# Side-chain replacements in a minibinder for a leucine-rich repeat protein

The target is a leucine-rich repeat domain-containing protein from Bacteroidota. Its binding site spans strands bearing Thr31, Ile33, Tyr56, Lys58, His78 and Tyr103, along with loops that supply Leu28, Trp107 and Phe169.

Target sequence: MKLKGVDKNFWWNFGHITDSRQIPTELLGFTSIDSEIDDEYLAILFSAVKTIGSIYLKETQITDEGVKSLSSVGQLRHLTVMKHPGISRESLPYLNQLTDLEYLDVWRTGIILEDLRELSQLQKLKELYVSATKADEDGNYAEMEREKILEHVIELEDLFPGCAVYVDFDRY

The binder is a helical protein of 76 residues that meets this site mainly through helices 1 and 3.

Starting sequence: NNDYLLPPVLPAELDAFLVLVRKVQAAPAAERPALKKKLLGMLDDMEALVDPDGEREDSKEMRQALAFFRRRVEEH

The predicted pose of the binder on its target:
Amino acid sequence: MKLKGVDKNFWWNFGHITDSRQIPTELLGFTSIDSEIDDEYLAILFSAVKTIGSIYLKETQITDEGVKSLSSVGQLRHLTVMKHPGISRESLPYLNQLTDLEYLDVWRTGIILEDLRELSQLQKLKELYVSATKADEDGNYAEMEREKILEHVIELEDLFPGCAVYVDFDRY
Amino acid sequence: NNDYLLPPVLPAELDAFLVLVRKVQAAPAAERPALKKKLLGMLDDMEALVDPDGEREDSKEMRQALAFFRRRVEEH
Repeated sequence: MKLKGVDKNFWWNFGHITDSRQIPTELLGFTSIDSEIDDEYLAILFSAVKTIGSIYLKETQITDEGVKSLSSVGQLRHLTVMKHPGISRESLPYLNQLTDLEYLDVWRTGIILEDLRELSQLQKLKELYVSATKADEDGNYAEMEREKILEHVIELEDLFPGCAVYVDFDRY
Repeated sequence: NNDYLLPPVLPAELDAFLVLVRKVQAAPAAERPALKKKLLGMLDDMEALVDPDGEREDSKEMRQALAFFRRRVEEH
């Protein structure tokens, strides 16, 4: 069946798809870096794609609403949403639904080291990437004392057995 | 900020890599091994441009990103 309206434009731009039978319900992965991809794009994509193994998003226009949209997928093992100022603690319940995750990178979002204890359902995590602190109003990141970082990391390692925790890309 | 004094990855190589990744998802299963080898070759080329011992945040970020993509390509 020939696509019309918003779906025609979206699926043509996505992959030159012109027929509704060609719309994918499963993808191996989806990657976008430094792009105008936004919450509406993800809402359309994940209304069709129900199973996807990896998502890598960096410096796009998505917010917590985009995370809500992608949280509906099944079998997601690897997720990066780094460098998104529009992602906050509001996304934690949505991320916590992705119980197949083995890899999660929220570095340079509004989700910080102390927040990760809220992801208790992610029992398959093998790697976590996070910022120690939030950006202040000027975009600067305060340093956290090593001892305090280590306290959080020990707690997370107990919560997620076998998970390597990287704080600002350093292993503790 | 001058944190990027050493070039981490050329934009054209990254764009070409991402285009090919999307094509692999649409490719017949018989074609995927050859496409996978091409992706791994592109990753080899990009990794050669990254300072393997760089301690700056941008070097660590780029090495982590390339490792992520390499593992994803090897799994599929």

All structures and binding effects here are computed, not measured. Each variant is made from, and compared with, the best design so far, called the working design.

## A65E

Ala65, in binder helix 3, only grazes target Tyr56. If the binder carried A65E, would its binding get stronger?

Yes, it is predicted to get much stronger. Glu65 packs against Tyr56, hydrogen-bonds to it and forms a salt bridge with target Lys58, so it probably helps by reaching polar partners that alanine cannot. A65E enters the working design.

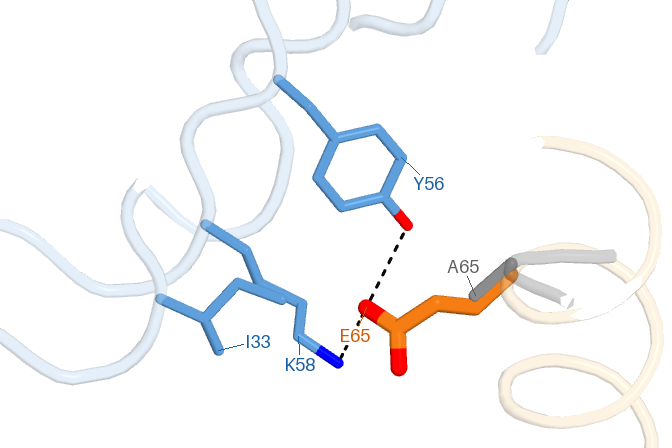
A65E beside target Ile33, Tyr56 and Lys58, with the old side chain gray, the new one orange and target residues blue. These views use one predicted model apiece and draw its polar contacts as dashes; the description keeps to bonds found in a majority of the models.

## R22T, E65L and R71Y

Binder Arg22 hydrogen-bonds to the target's Thr31 backbone, Glu65 engages target Tyr56 and Lys58, and Arg71 pairs with target Glu127. What do R22T, E65L and R71Y do to binding?

They greatly weaken predicted binding, and no reliable complex emerges. Removing charged partners of the target is a plausible cause, though no single replacement can be blamed.

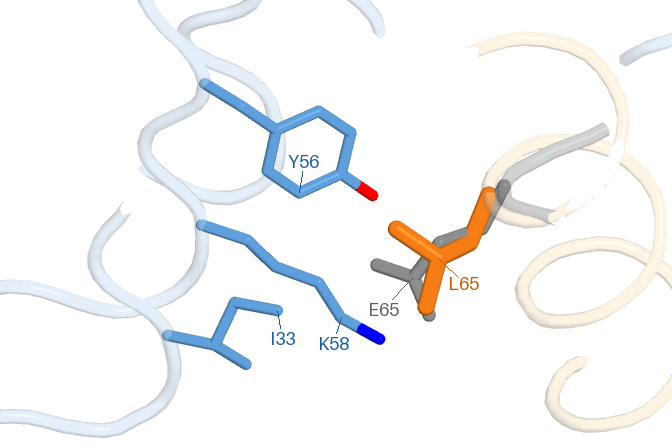
E65L beside target Ile33, Tyr56 and Lys58.

## F69I

Phe69, in binder helix 3, rests against target Thr31 and Tyr56. Which is predicted to bind more strongly, F69I or the working design?

The working design, by far. The variant cannot be placed with confidence. Isoleucine is also hydrophobic, so this spot probably depends on phenylalanine's size and flat shape.

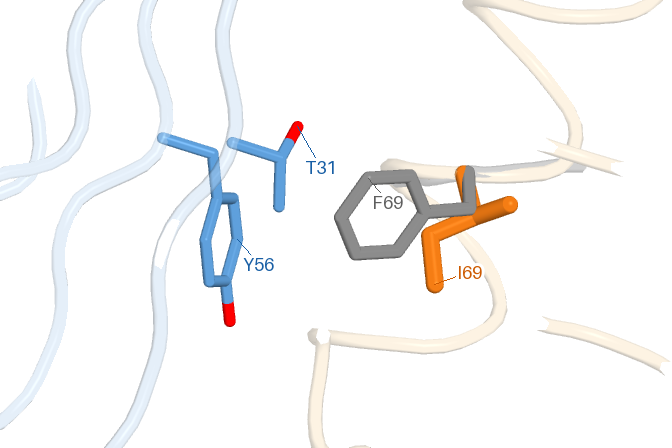
F69I beside target Thr31 and Tyr56.

## V21T

Val21, in binder helix 1, contacts target Thr31. Is it correct to say that V21T outperforms the working design?

No, predicted binding is on par. Thr21 makes no lasting target contact, while binder Leu18 now touches Thr31, perhaps compensating. Valine stays.

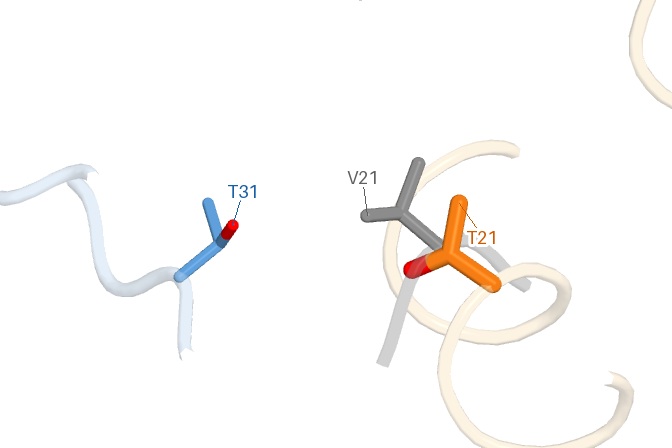
V21T beside target Thr31.

## L18E

Leu18, in binder helix 1, lies against target Ile33. Is the L18E variant a stronger binder?

No, it is predicted to be far weaker. Glu18 finds no steady partner, the binder shifts, and helix 1 loses contacts along target Gly29 to Thr31. A charged group is probably a poor match for isoleucine's nonpolar surface.

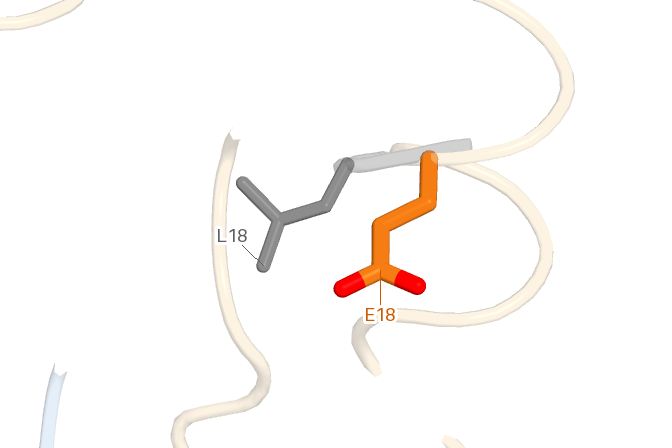
L18E, with the old binder laid onto the new pose and no target residue near enough to draw.

## E61R, E65K and R72Y

In binder helix 3, Glu61 forms salt bridges with target Lys58 and Lys83, Glu65 also pairs with Lys58, and Arg72 leans on target His78. Are E61R, E65K and R72Y good or bad for binding?

Very bad, by prediction, with no dependable binding arrangement. Positive charges facing the target's lysines probably repel them, although the effect of R72Y cannot be separated out.

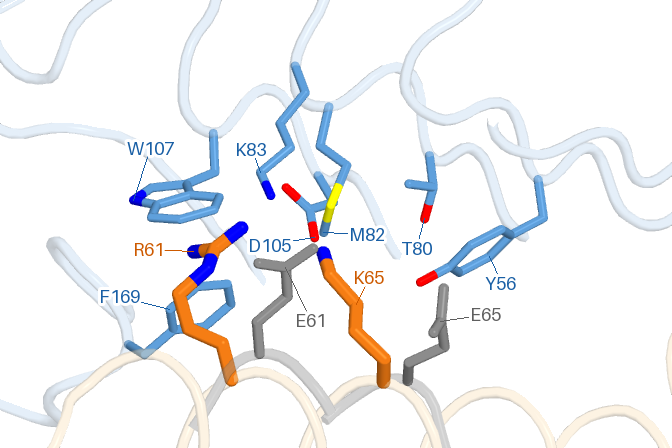
E61R and E65K laid onto the earlier design's pose, near target Tyr56, Met82, Lys83, Trp107 and Phe169.

## F69H and H76Q

Binder Phe69 contacts target Thr31 and Tyr56, and His76, at the binder's end, touches target Leu28. With F69H and H76Q, would binding get stronger?

No, it is predicted to weaken sharply. Gln76 still touches Leu28, whereas His69 keeps Tyr56 but loses Thr31. The smaller, more polar ring may contribute, though it is not tested alone.

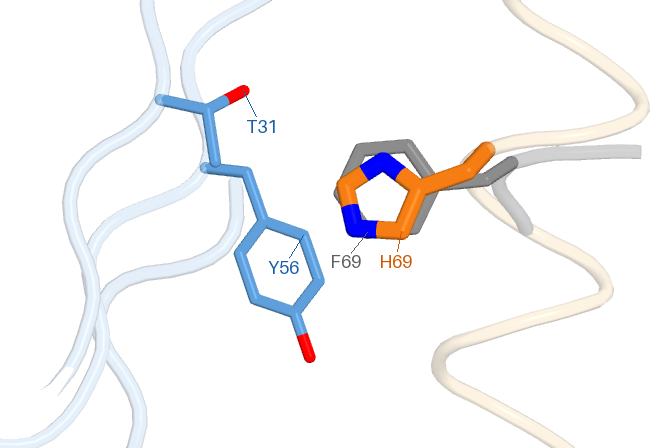
F69H beside target Thr31 and Tyr56.

## Q25N

Gln25, in binder helix 1, lies along target Leu28 to Phe30 and hydrogen-bonds to Thr31. What does Q25N do to binding?

It weakens predicted binding. Asn25 contacts only target Gly29, through packing and a hydrogen bond to its backbone. The shorter side chain apparently cannot span this stretch.

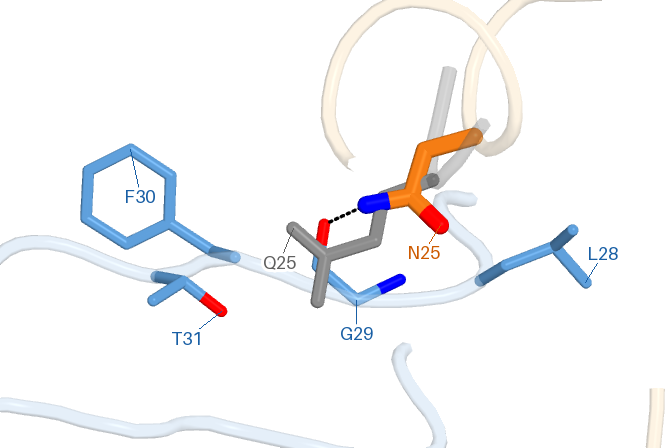
Q25N beside target Leu28, Gly29, Phe30 and Thr31.

## Q64F

Gln64, in binder helix 3, hydrogen-bonds to target Tyr103 and rests on target Tyr129 and Phe169. Which binds more strongly, Q64F or the working design?

Neither; the predictions look equivalent. Phe64 gives up the hydrogen bond and adds contact with target Tyr166, which may be an even trade. Glutamine stays.

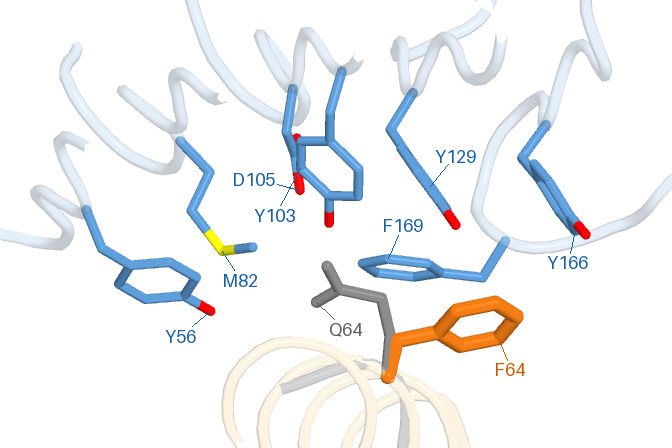
Q64F among target Tyr103, Tyr129, Tyr166 and Phe169.

## F68H and F69Y

In binder helix 3, Phe68 sits against target Tyr56, His78 and Tyr103, and Phe69 against target Thr31 and Tyr56. Is it correct that F68H with F69Y outperforms the working design?

No, it is predicted to do far worse, and its placement on the target is uncertain. Both replacements add polar groups that may disturb the packing around Tyr56, but their separate effects are unknown.

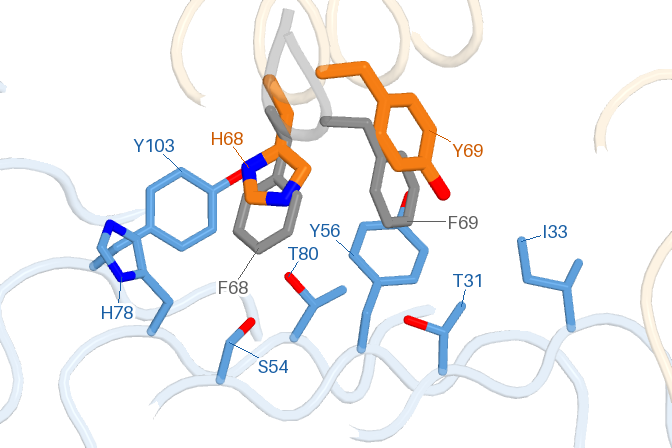
F68H and F69Y among target Thr31, Tyr56, His78 and Tyr103.

## Q25Y and F68W

Binder Gln25 spans target Leu28 to Thr31, while Phe68 meets target Tyr56, His78 and Tyr103. Is the variant with Q25Y and F68W a stronger binder?

No, computed binding is about the same, and the pair is not kept. Tyr25 covers the same stretch without glutamine's hydrogen bonds, Trp68 also reaches target Ser54, and binder Arg22 loses its bond to Thr31. Gains and losses may cancel.

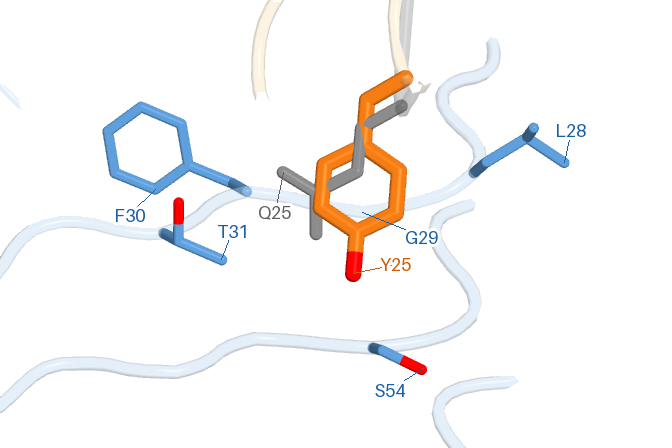
Q25Y beside target Leu28, Gly29, Phe30 and Thr31.

## L18V and R22N

In binder helix 1, Leu18 touches target Ile33 and Arg22 hydrogen-bonds to the target's Thr31 backbone. Are L18V and R22N good or bad for binding?

Good, by prediction, and both join the working design. Val18 keeps the Ile33 contact, Asn22 keeps the hydrogen bond, and both now pack against Thr31. The shorter pair may fit this strand more snugly, though neither can be credited alone.

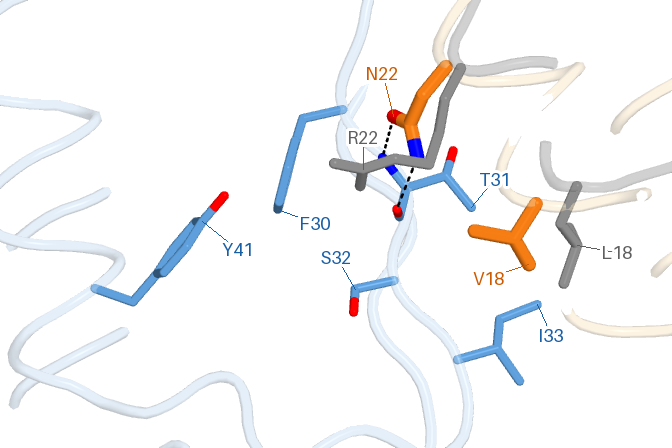
L18V and R22N near target Phe30, Thr31, Ser32 and Ile33.

## V21L, E65Q and F68L

Binder Val21 touches target Thr31, Glu65 engages target Tyr56 and Lys58, and Phe68 lies against target Tyr56, His78 and Tyr103. If the binder carried V21L, E65Q and F68L, would binding get stronger?

No, it is expected to weaken. Leu21 only brushes Thr31, Gln65 trades the Lys58 salt bridge for a hydrogen bond, and Leu68 misses His78. Any of these losses could contribute.

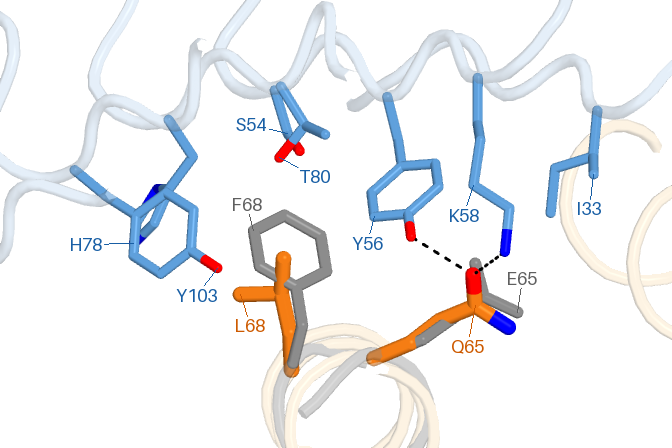
E65Q and F68L among target Tyr56, Lys58, His78 and Tyr103.

## Q64Y

Binder Gln64 now hydrogen-bonds to target Tyr103 and Tyr129, and packs against Tyr129 and Phe169. What does Q64Y do to binding?

Nothing notable; predicted binding holds steady. Like phenylalanine before it, Tyr64 adds contact with target Tyr166, perhaps offsetting the lost hydrogen bonds. Glutamine again stays.

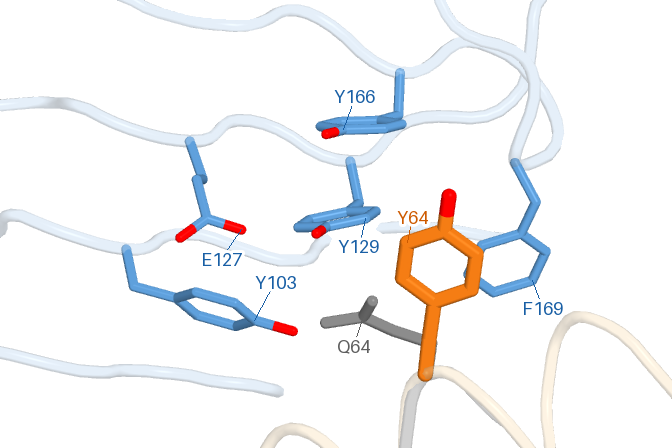
Q64Y among target Tyr103, Tyr129, Tyr166 and Phe169.

## Q25Y

Binder Gln25 rests on target Gly29 and Phe30, with hydrogen bonds to Thr31 and the nearby backbone. Which binds more strongly, Q25Y alone or the working design?

The variant is predicted to be stronger and becomes the working design. Tyr25 lies across target Leu28, Gly29 and Phe30, where its broad ring probably outweighs the lost bonds. The earlier tie involving Q25Y may reflect F68W or the different residues then at binder positions 18 and 22.

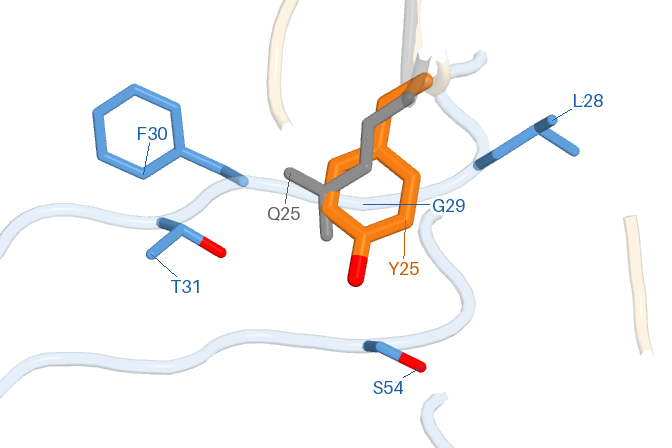
Q25Y alongside target Leu28, Gly29, Phe30 and Thr31.

## Y25F and F68V

Binder Tyr25 covers target Leu28 to Phe30, and Phe68 contacts target Tyr56, His78 and Tyr103. Is it correct that Y25F with F68V outperforms the working design?

No, modelled binding is far weaker. Phe25 loses Phe30, Val68 retains only Tyr103, and the binder shifts, breaking the salt bridge from its Glu57 to target Arg108. Valine may be too small for this spot, though the lost tyrosine hydroxyl could also matter.

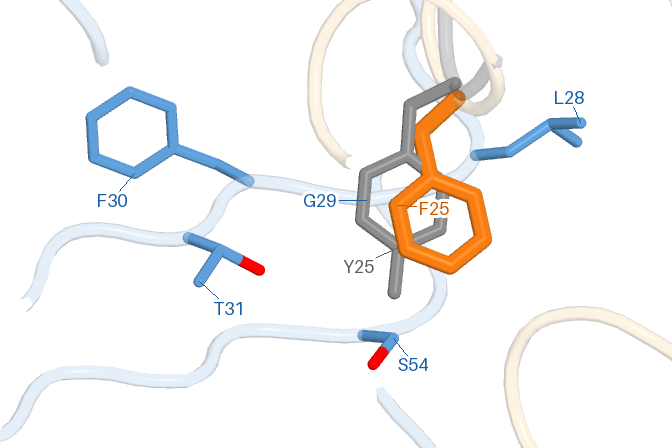
Y25F beside target Leu28, Gly29, Phe30 and Thr31.

## Y25L and R32M

Binder Tyr25 lies along target Leu28 to Phe30, and Arg32, in binder helix 2, also leans on Leu28. Is the variant with Y25L and R32M a stronger binder?

No, it is predicted to be weaker. Leu25 falls short of Phe30, and Met32 hardly reaches Leu28. Reduced packing at either position is a plausible cause.

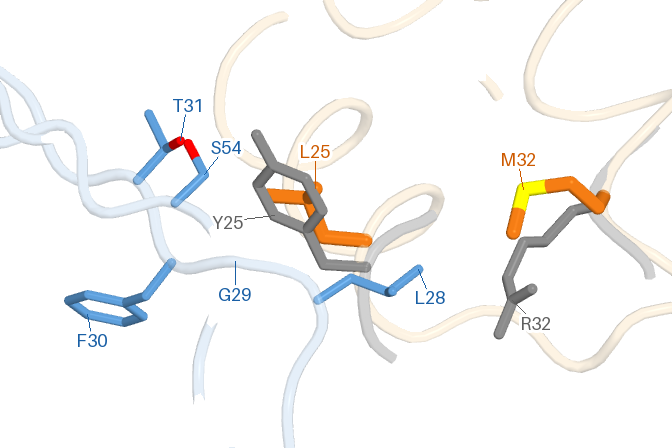
Y25L and R32M near target Leu28, Gly29, Phe30 and Thr31.

## E13A, V24F and G54S

Binder Glu13 in helix 1 and Gly54 in a loop make no lasting target contact, while Val24 in helix 1 just grazes target Leu28. Are E13A, V24F and G54S good or bad for binding?

Good, by prediction, and all three are kept. Ala13 and Ser54 still lack steady partners, and Phe24 only skims Leu28. Binder Phe69 gains contact with target Ile33, but the contacts do not clearly explain the improvement.

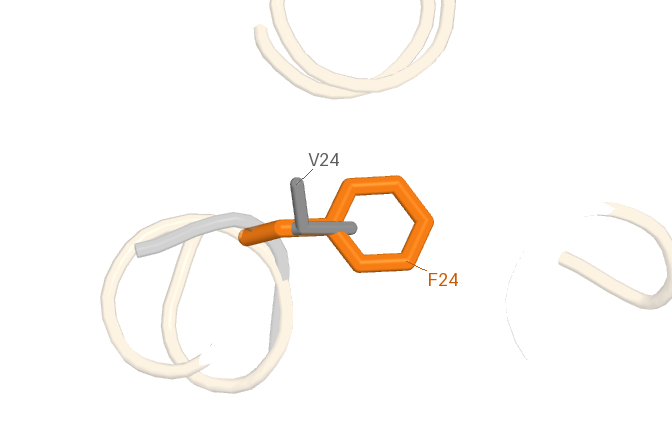
V24F, with no target residue near enough to draw.

## The best design

The best design carries E13A, L18V, R22N, V24F, Q25Y, G54S and A65E. It is predicted to bind far more strongly than the starting design, with a confidently modelled interface.

Final sequence: NNDYLLPPVLPAALDAFVVLVNKFYAAPAAERPALKKKLLGMLDDMEALVDPDSEREDSKEMRQELAFFRRRVEEH

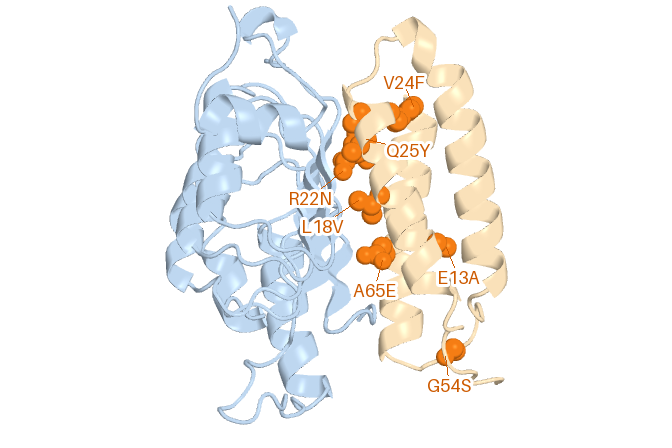
The whole final complex, with the target pale blue, the binder pale orange and side chains that differ from the start as orange spheres.

## What this target wants from a binder

In binder helix 3, the predictions favor phenylalanines at 68 and 69 around target Tyr56, and glutamates at 61 and 65 facing the target's lysines. Binder Glu57, Lys60, Arg71 and Glu75 add salt bridges, while position 64 accepts glutamine, phenylalanine or tyrosine about equally.

In helix 1, they favor a nonpolar residue at 18 against target Ile33, with valine there and asparagine at 22 the best pairing tried. Position 25 does best with a tyrosine spanning target Leu28 to Phe30.

They argue against glutamate at 18, a short asparagine at 25 and isoleucine at 69. Positive charges at 61 and 65, an uncharged residue at 65, smaller side chains at 68 and polar rings at 69 also look unfavorable, although most of that evidence comes from combined replacements.